Designing a nanobody against the UPF0225 protein KUTG_07430

The target is KUTG_07430, a bacterial protein of the UPF0225 family.

Target sequence: MPEAGPTSTATMWPMTCPCGLGGRYEDCCGRFHQGGNAPTAELLMRSRYAAFAVGDRAYLLRTWHSTTKPRRLTLDDTEWTGLSIVDRDKGGLFDKEGVVEFDAHYTGGSLHERSRFVRENGKWVYLDAV

Starting nanobody sequence: EVQLVESGGGLVQAGGSLRLSCAASGFTGRIPNYDWYRQAPGKQRVVVASIAGAMFKDYSNSVKGRFTISRDNAKNTVYLQMNSLKPEDTAVYYCAAYGLEDVDDDLYDYWGQGTQVTVSS

Predicted starting complex, target first:
């Protein structure tokens, strides 16, 4: 019997990736959640947004800078409804740092951040807000 | 010099509400992560709420659904909205900030001096 979530209005699997790039989750951010590394700061930001949306706590911890990650990470039940990239600065394939400015939408509101990303051990990670 | 100053504590009847503020000064351009801790008389200091970046918030089981952490980056202030207060919430409440130092350790960068919350009846 297919399992629908308490608030589901669509098929849980396969689903469109929450990140907004238009592909199926498993072919989009699901690749990174399964062990791949996002190659740019923007893709890291999108994949972290998708991780919040699908509840992938392990991915969020793995992609958080070691000095800034939260001491305890328990995801709440916020219903994320969209992501808008507002601006970018650096963060490309050959950069060592980048900034992504975004609006994250959820049922009941939205939030805004300029997020810094850096490489730690060669991999993009979230550092902090600016 | 970096300082964290809590305010908004006081005496309130059970079932009431308080909003705590933690004003941060001396920071330059960076937004730290924040935790709210509380220390009840004779007890160890324990975390009750956390905020990291704009999207992450977490709460201890004892305050989930009653307390809400938020922040206003323009004012460098973090808040703790405390609703449906119980006598068990009586404690000194502290804010702590971390993630401003480029060192990998478990120590908080800065702590406030605390604000007393007393819930009667």
């Amino acid at each position: 019997m297919p399992e629908a979530g308490p608030t589901s209005t669509a098929t849980m699997w396969p689903m469109t990736c929450p990140c907004g790039l238009g592909g199926r989750y498993e072919d989009c951010c699901g690749r990174f959640h399964q062990g791949g590394n996002a190659p740019t700061a923007e893709l890291l930001m999108r994949s972290r947004y998708a991780a919040f949306a699908v509840g992938d706590r392990a991915y969020l911890l793995r992609t958080w800078h070691s000095t800034t990650k939260p001491r305890r990470l328990t995801l709440d039940d916020t219903e994320w409804t969209g992501l808008s990239i507002v601006d970018r600065d650096k963060g490309g394939l050959f950069d060592k740092e980048g900034v992504v400015e975004f609006d994250a939408h959820y049922t009941g509101g939205s939030l805004h951040e300029r997020s810094r990303f850096v490489r730690e051990n060669g991999k993009w990670v979230y550092l902090d807000a600016v | 010099e970096v300082q964290l100053v809590e305010s908004g504590g006081g005496l309130v009847q059970a079932g009431g509400s308080l909003r705590l503020s933690c004003a941060a000064s001396g920071f330059t351009g960076r937004i730290p992560n924040y935790d709210w801790y509380r220390q009840a008389p004779g007890k160890q200091r324990v975390v009750v709420a956390s905020i990291a970046g704009a999207m992450f918030k977490d709460y201890s089981n004892s305050v989930k659904g009653r307390f809400t952490i938020s922040r206003d980056n323009a004012k460098n202030t973090v808040y703790l909205q405390m609703n449906s207060l119980k006598p068990e919430d009586t404690a000194v409440y502290y804010c702590a900030a971390y993630g401003l130092e480029d060192v990998d350790d478990d120590l908080y960068d800065y702590w406030g001096q605390g604000t007393q919350v007393t819930v009667s009846s």

The site includes a hydrophobic patch around the target's Tyr49, Phe52, Trp80, Phe102 and Leu111, a loop carrying Trp64, Pro70, Arg71 and Arg72, and strands bearing Glu113, Arg116 and Asp128. The starting nanobody meets the patch with Met55 and Phe56 of CDR2, while CDR1 and CDR3 reach the surrounding surface. Numbering is sequential along each chain and follows no antibody scheme. All structures and changes in binding here are computed predictions, with nothing measured.

What happens with Y98F and Y108T together? In the binder's CDR3, Tyr98 rests against the target's Pro70 and Arg71, and Tyr108 grazes Arg71.

Result: Predicted binding is essentially unchanged, so the starting design stays. Phe98 keeps the contact with Pro70 but loses Arg71, and Thr108 has no lasting partner. Neither tyrosine seems essential.

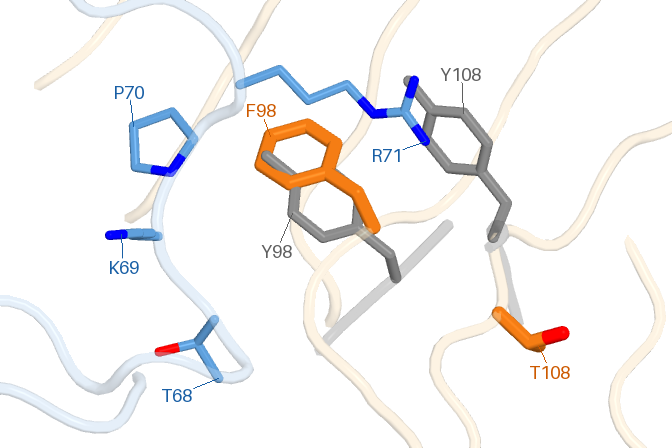
Y98F and Y108T near target Pro70 and Arg71, with old side chains gray, new ones orange and target residues blue. These views use one predicted model apiece and draw its polar contacts as dashes; the text counts only contacts that most of the models share.

How does Y108P fare, putting proline where the binder's Tyr108 brushes target Arg71?

Result: It is predicted to weaken binding greatly and is dropped. The variant cannot be placed reliably on the target. Proline restricts the backbone and lacks an amide hydrogen, so it may distort CDR3.

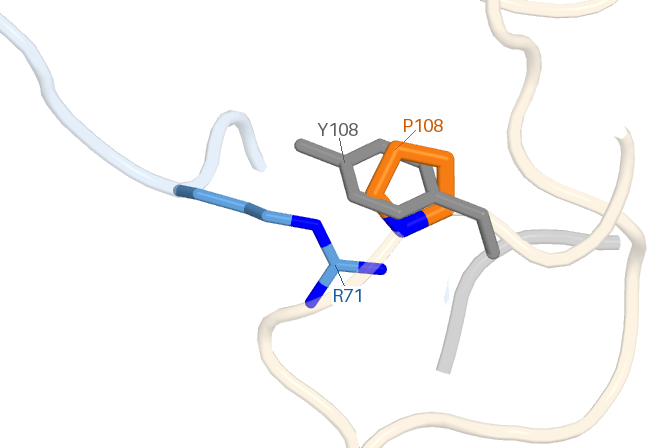
Y108P laid onto the earlier design's pose, beside target Arg71.

What about Y108F, which removes only the hydroxyl from that same tyrosine near target Arg71?

Result: No real change in binding is expected, and the starting design remains. Phe108 makes no persistent contact, though the binder's Tyr37 gains a hydrogen bond to Arg71. The hydroxyl at position 108 appears dispensable.

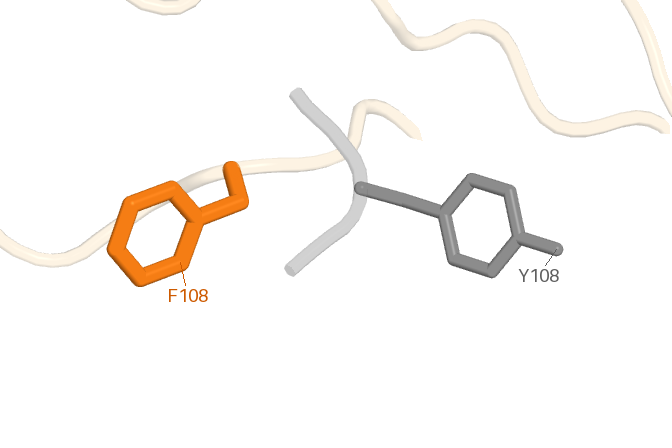
Y108F with the old binder laid onto the new pose and no target residue close enough to draw.

What does R30S do in CDR1? The binder's Arg30 forms a salt bridge with target Asp128 and lies near the positive charge of target Arg116.

Result: The substitution is predicted to improve binding and is carried forward. Ser30 hydrogen-bonds to Asp128 and the backbone of target Ala129. Nearby, binder Pro32 gains contact with target Thr68, while binder Ile31 leaves target Ala129 and Val130. A small neutral side chain probably relieves the repulsion while keeping a polar link.

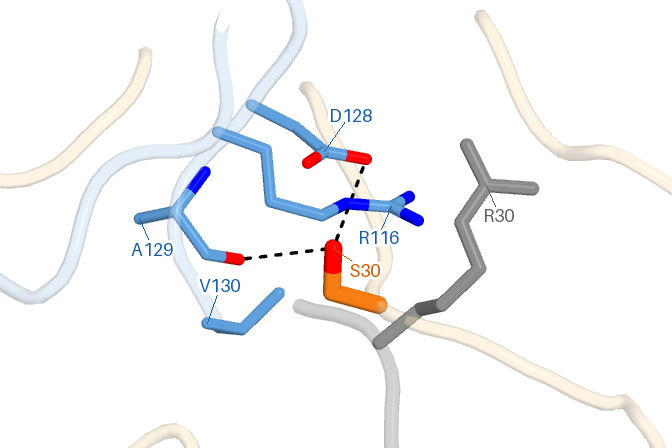
R30S among target Arg116, Asp128, Ala129 and Val130.

How do S30W and L107N compare with the best design so far? The binder's Ser30 bonds to target Asp128 and Ala129, and its CDR3 Leu107 lies against target Thr67.

Result: The pair is expected to hurt and is set aside. Asn107 still meets Thr67, but Trp30 only skims target Asp128, Ala129 and Val130. Losing the serine's hydrogen bonds may outweigh the contacts that binder Ile31 regains, though neither substitution is tested alone.

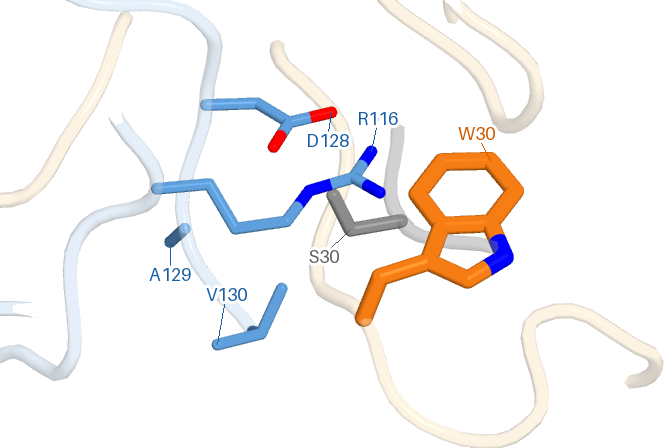
S30W beside target Arg116, Asp128, Ala129 and Val130.

What follows from A52V and A54Q in CDR2? The binder's Ala52 sits against target Trp64 and Pro70. Its Ala54 touches target Leu111 and Glu113, with a backbone hydrogen bond to the latter.

Result: Binding is predicted to weaken sharply, and both alanines stay. No dependable pose emerges. One or both positions may lack room for a larger side chain.

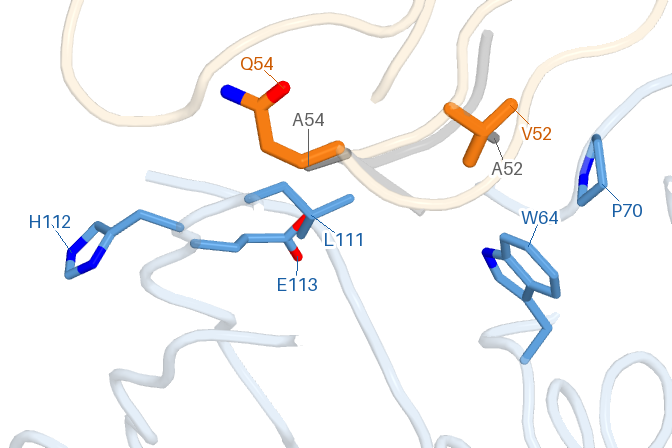
A52V and A54Q with target Trp64, Pro70, Leu111 and Glu113.

What is the effect of D58S, at a CDR2 aspartate that only grazes target Thr74?

Result: It is expected to help, and Ser58 joins Ser30 in the best design so far. The serine touches Thr74 just as lightly, so the contacts do not explain the gain.

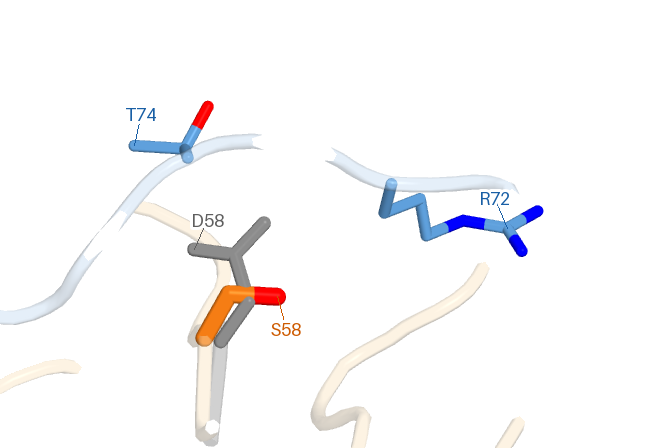
D58S near target Arg72 and Thr74.

How does a variant with G53W and G99Q fare? The binder's Gly53, in CDR2, brushes target Glu113, Tyr126 and Ala129, and its Gly99, in CDR3, brushes target Thr67 and Thr68.

Result: These substitutions are predicted to impair binding severely and are discarded. The variant's placement is uncertain. Glycine fits tight spaces and unusual turns, so crowding or backbone strain at either position is plausible.

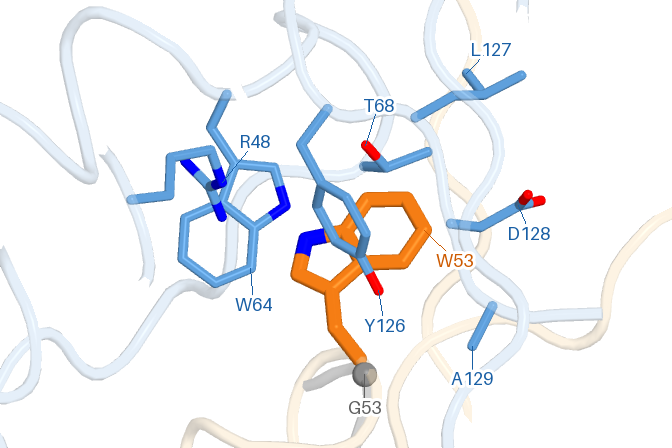
G53W laid onto the earlier design's pose, with target Trp64, Thr68, Tyr126 and Ala129.

What do D35W, A54L and S58Y do together? The binder's Asp35, in CDR1, forms a salt bridge with target Arg72. Its Ala54 meets target Leu111 and Glu113, and its Ser58 lightly touches target Thr74.

Result: The combination is expected to hurt badly and is not kept. With no trustworthy pose, the cause is unclear, but removing a charge pair and adding bulk in CDR2 could each contribute.

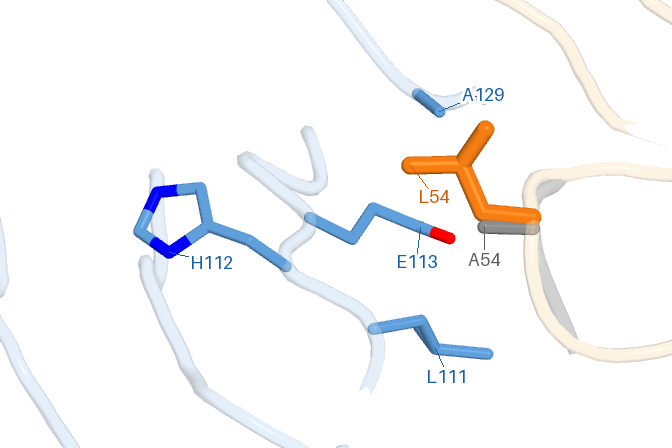
A54L beside target Leu111, His112, Glu113 and Ala129.

What about S58T, Y98L and D104N? The binder's Ser58 skims target Thr74, while its Tyr98 lies against target Pro70 and Arg71 and now hydrogen-bonds to the Arg71 backbone. Asp104 in CDR3 has no regular partner.

Result: Predicted binding is far weaker, so none is adopted. The new contacts cannot be read with confidence. Loss of the tyrosine's interactions might matter, but the earlier tolerance of phenylalanine cautions against blaming its hydrogen bond.

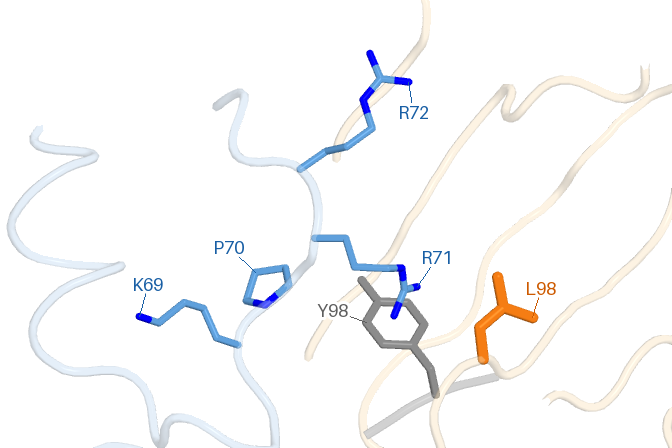
Y98L with target Lys69, Pro70, Arg71 and Arg72.

What does D102S do, at a CDR3 aspartate with no lasting target contact?

Result: Binding is predicted to stay about level, and Asp102 is retained. Ser102 also finds no partner, suggesting that this side chain contributes little in the current design.

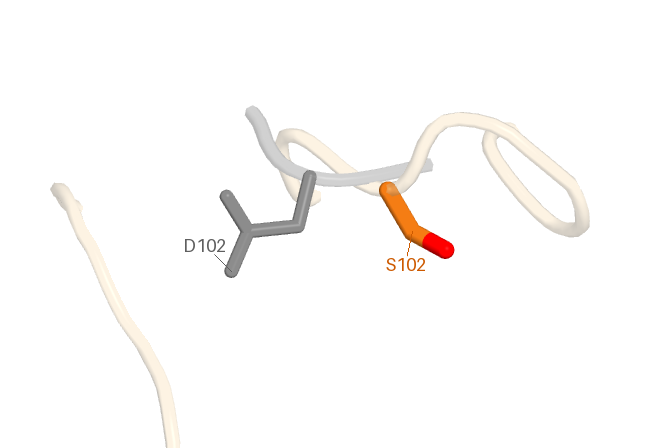
D102S, with no target residue near enough to draw.

How do K57M and D109W affect binding? The binder's Lys57, in CDR2, grazes target Thr74 and Asp76, and its Asp109, in CDR3, forms a salt bridge with target Arg71.

Result: They are predicted to impair it greatly and are left behind. No reliable pose is found. Tryptophan cannot replace the salt bridge, which is a plausible cause, although removing the lysine near an acidic target residue could also matter.

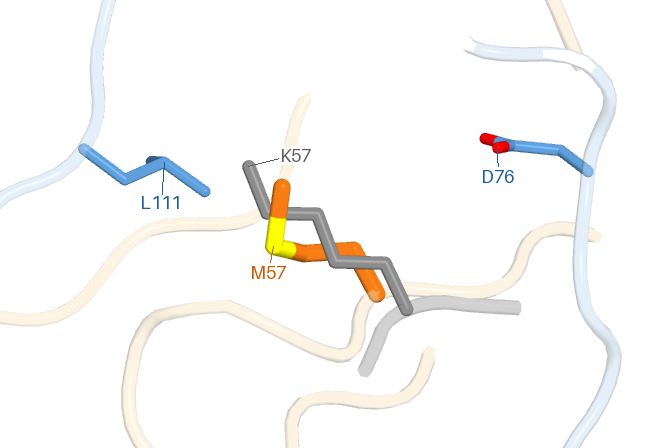
K57M near target Asp76 and Leu111.

What happens with N33R, A52F and M55W? The binder's Asn33, in CDR1, hydrogen-bonds to the backbone of target Thr68, and its Ala52 meets target Trp64 and Pro70. Its Met55 nestles among target Tyr49, Phe52, Trp80, Phe102 and Leu111.

Result: This variant is expected to bind far more weakly and is dropped. Its position on the target is unresolved. Rigid rings may overfill spaces that suit alanine and flexible methionine, and the arginine adds positive charge near a basic loop.

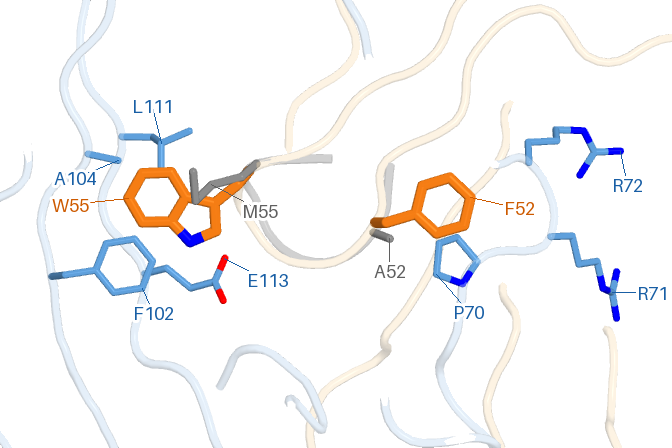
M55W and A52F laid onto the earlier design's pose, with target Pro70, Phe102, Ala104 and Leu111.

How does N33R fare alongside F56Y and D109N? The binder's Asn33 bonds to target Thr68, and its Asp109 pairs with target Arg71. Its Phe56 lies against target Phe52, Trp64, Pro70 and Leu73 through Leu75.

Result: The set is predicted to weaken binding greatly and is not kept. Tyr56 retains most of the ring's contacts and adds hydrogen bonds to the backbone of target Arg72 and Thr74. However, Arg33 touches Pro70 close to the positive Arg71, Asn109 loses the salt bridge, and binder Tyr98 loses its Pro70 contact and its hydrogen bond. Poorer charge matching around Arg71 probably outweighs the new bonds.

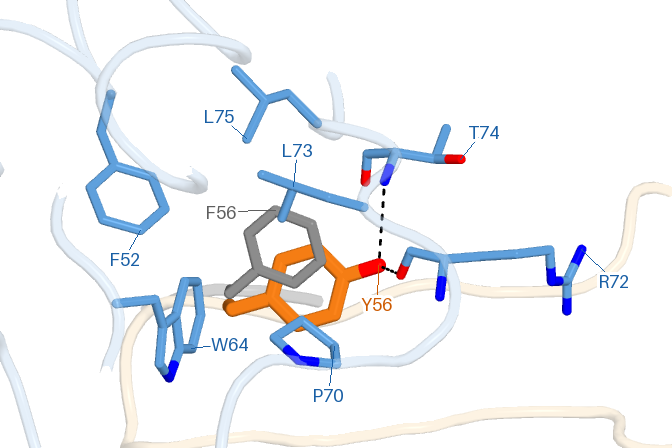
F56Y among target Phe52, Trp64, Pro70, Arg72 and Thr74.

What comes of N33P, Y98V and L100R? The binder's Asn33 bonds to the backbone of target Thr68, its Tyr98 engages target Pro70 and Arg71, and its Leu100 in CDR3 has no persistent contact.

Result: Together they are predicted to strengthen binding, and all are carried forward. Pro33 rests on Thr68 and Pro70, Val98 touches Arg71, and Arg100 skims the same target loop. Binder Ser30 trades its hydrogen bonds for contact with target Leu127, while the backbone of binder Ile31 bonds to target Asp128. Proline may settle CDR1 into a better fit, but the credit cannot be divided.

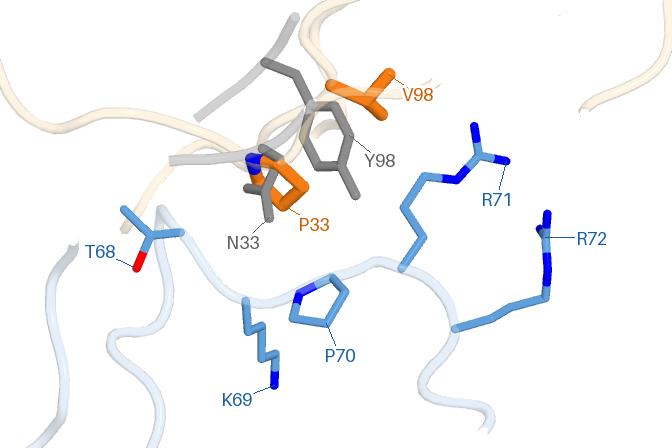
N33P and Y98V beside target Thr68, Pro70 and Arg71.

What do G29Y and D102N bring? The binder's Gly29, in CDR1, grazes target Arg116, and its Asp102 now lies against target Thr67.

Result: The pair is expected to help and enters the best design so far. Tyr29 leans on target Leu127 and makes a backbone hydrogen bond to Arg116. Asn102 leaves Thr67, which binder Leu107 now touches in place of target Arg71. Added packing by the tyrosine is a plausible explanation, though it is not isolated.

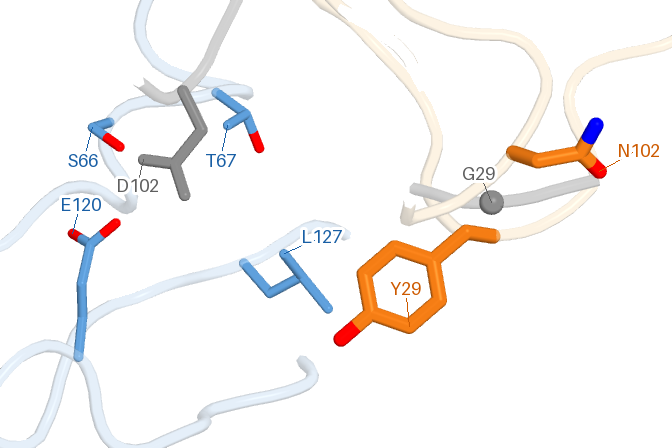
G29Y and D102N with target Ser66, Thr67, Glu120 and Leu127.

How do P33R and G53E fare? The binder's Pro33 sits against target Thr68 and Pro70, and its Gly53 brushes target Glu113, Tyr126 and Ala129.

Result: They are predicted to impair binding severely, and neither is kept. No convincing pose is available. Each may bring like charges together, arginine near the target's basic loop and glutamate near Glu113, and either could disturb its own loop's shape.

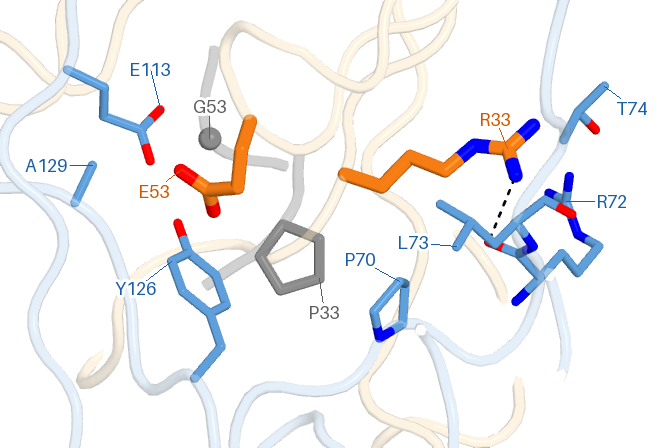
P33R and G53E with target Pro70, Arg72, Glu113 and Tyr126.

The best design overall carries G29Y, R30S, N33P, D58S, Y98V, L100R and D102N. It is predicted to bind far better than the start, with a confidently modelled interface.

Final sequence: EVQLVESGGGLVQAGGSLRLSCAASGFTYSIPPYDWYRQAPGKQRVVVASIAGAMFKSYSNSVKGRFTISRDNAKNTVYLQMNSLKPEDTAVYYCAAVGRENVDDDLYDYWGQGTQVTVSS

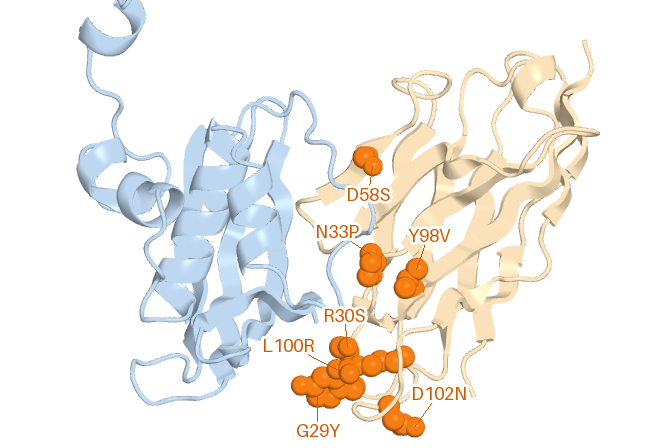
The final complex, with the target pale blue, the binder pale orange and side chains that differ from the start as orange spheres.

The predictions favor a binder that keeps a hydrophobic core in CDR2, with flexible Met55 in the target's aromatic patch and Phe56 against target Phe52, Trp64, Pro70 and Leu73. Small residues appear to suit binder positions 52 to 54. Every variant enlarging them is predicted to bind much more weakly, although each carries several substitutions.

In CDR1, the favored arrangement has aromatic Tyr29 and small, neutral Ser30 against target Leu127, the Ile31 backbone bonded to target Asp128, and compact Pro33 against target Thr68 and Pro70. In CDR3, it keeps acidic Asp109 paired with target Arg71, while position 98 need not be aromatic. Serine is preferred to aspartate at binder position 58, for reasons the contacts leave open.

The predictions argue against proline at binder position 108. Less directly, because the evidence comes from combined substitutions, they discourage tryptophan at 30, arginine at 33, extra bulk in the CDR2 core, and removal of the aspartates at 35 and 109 that face the target's basic loop.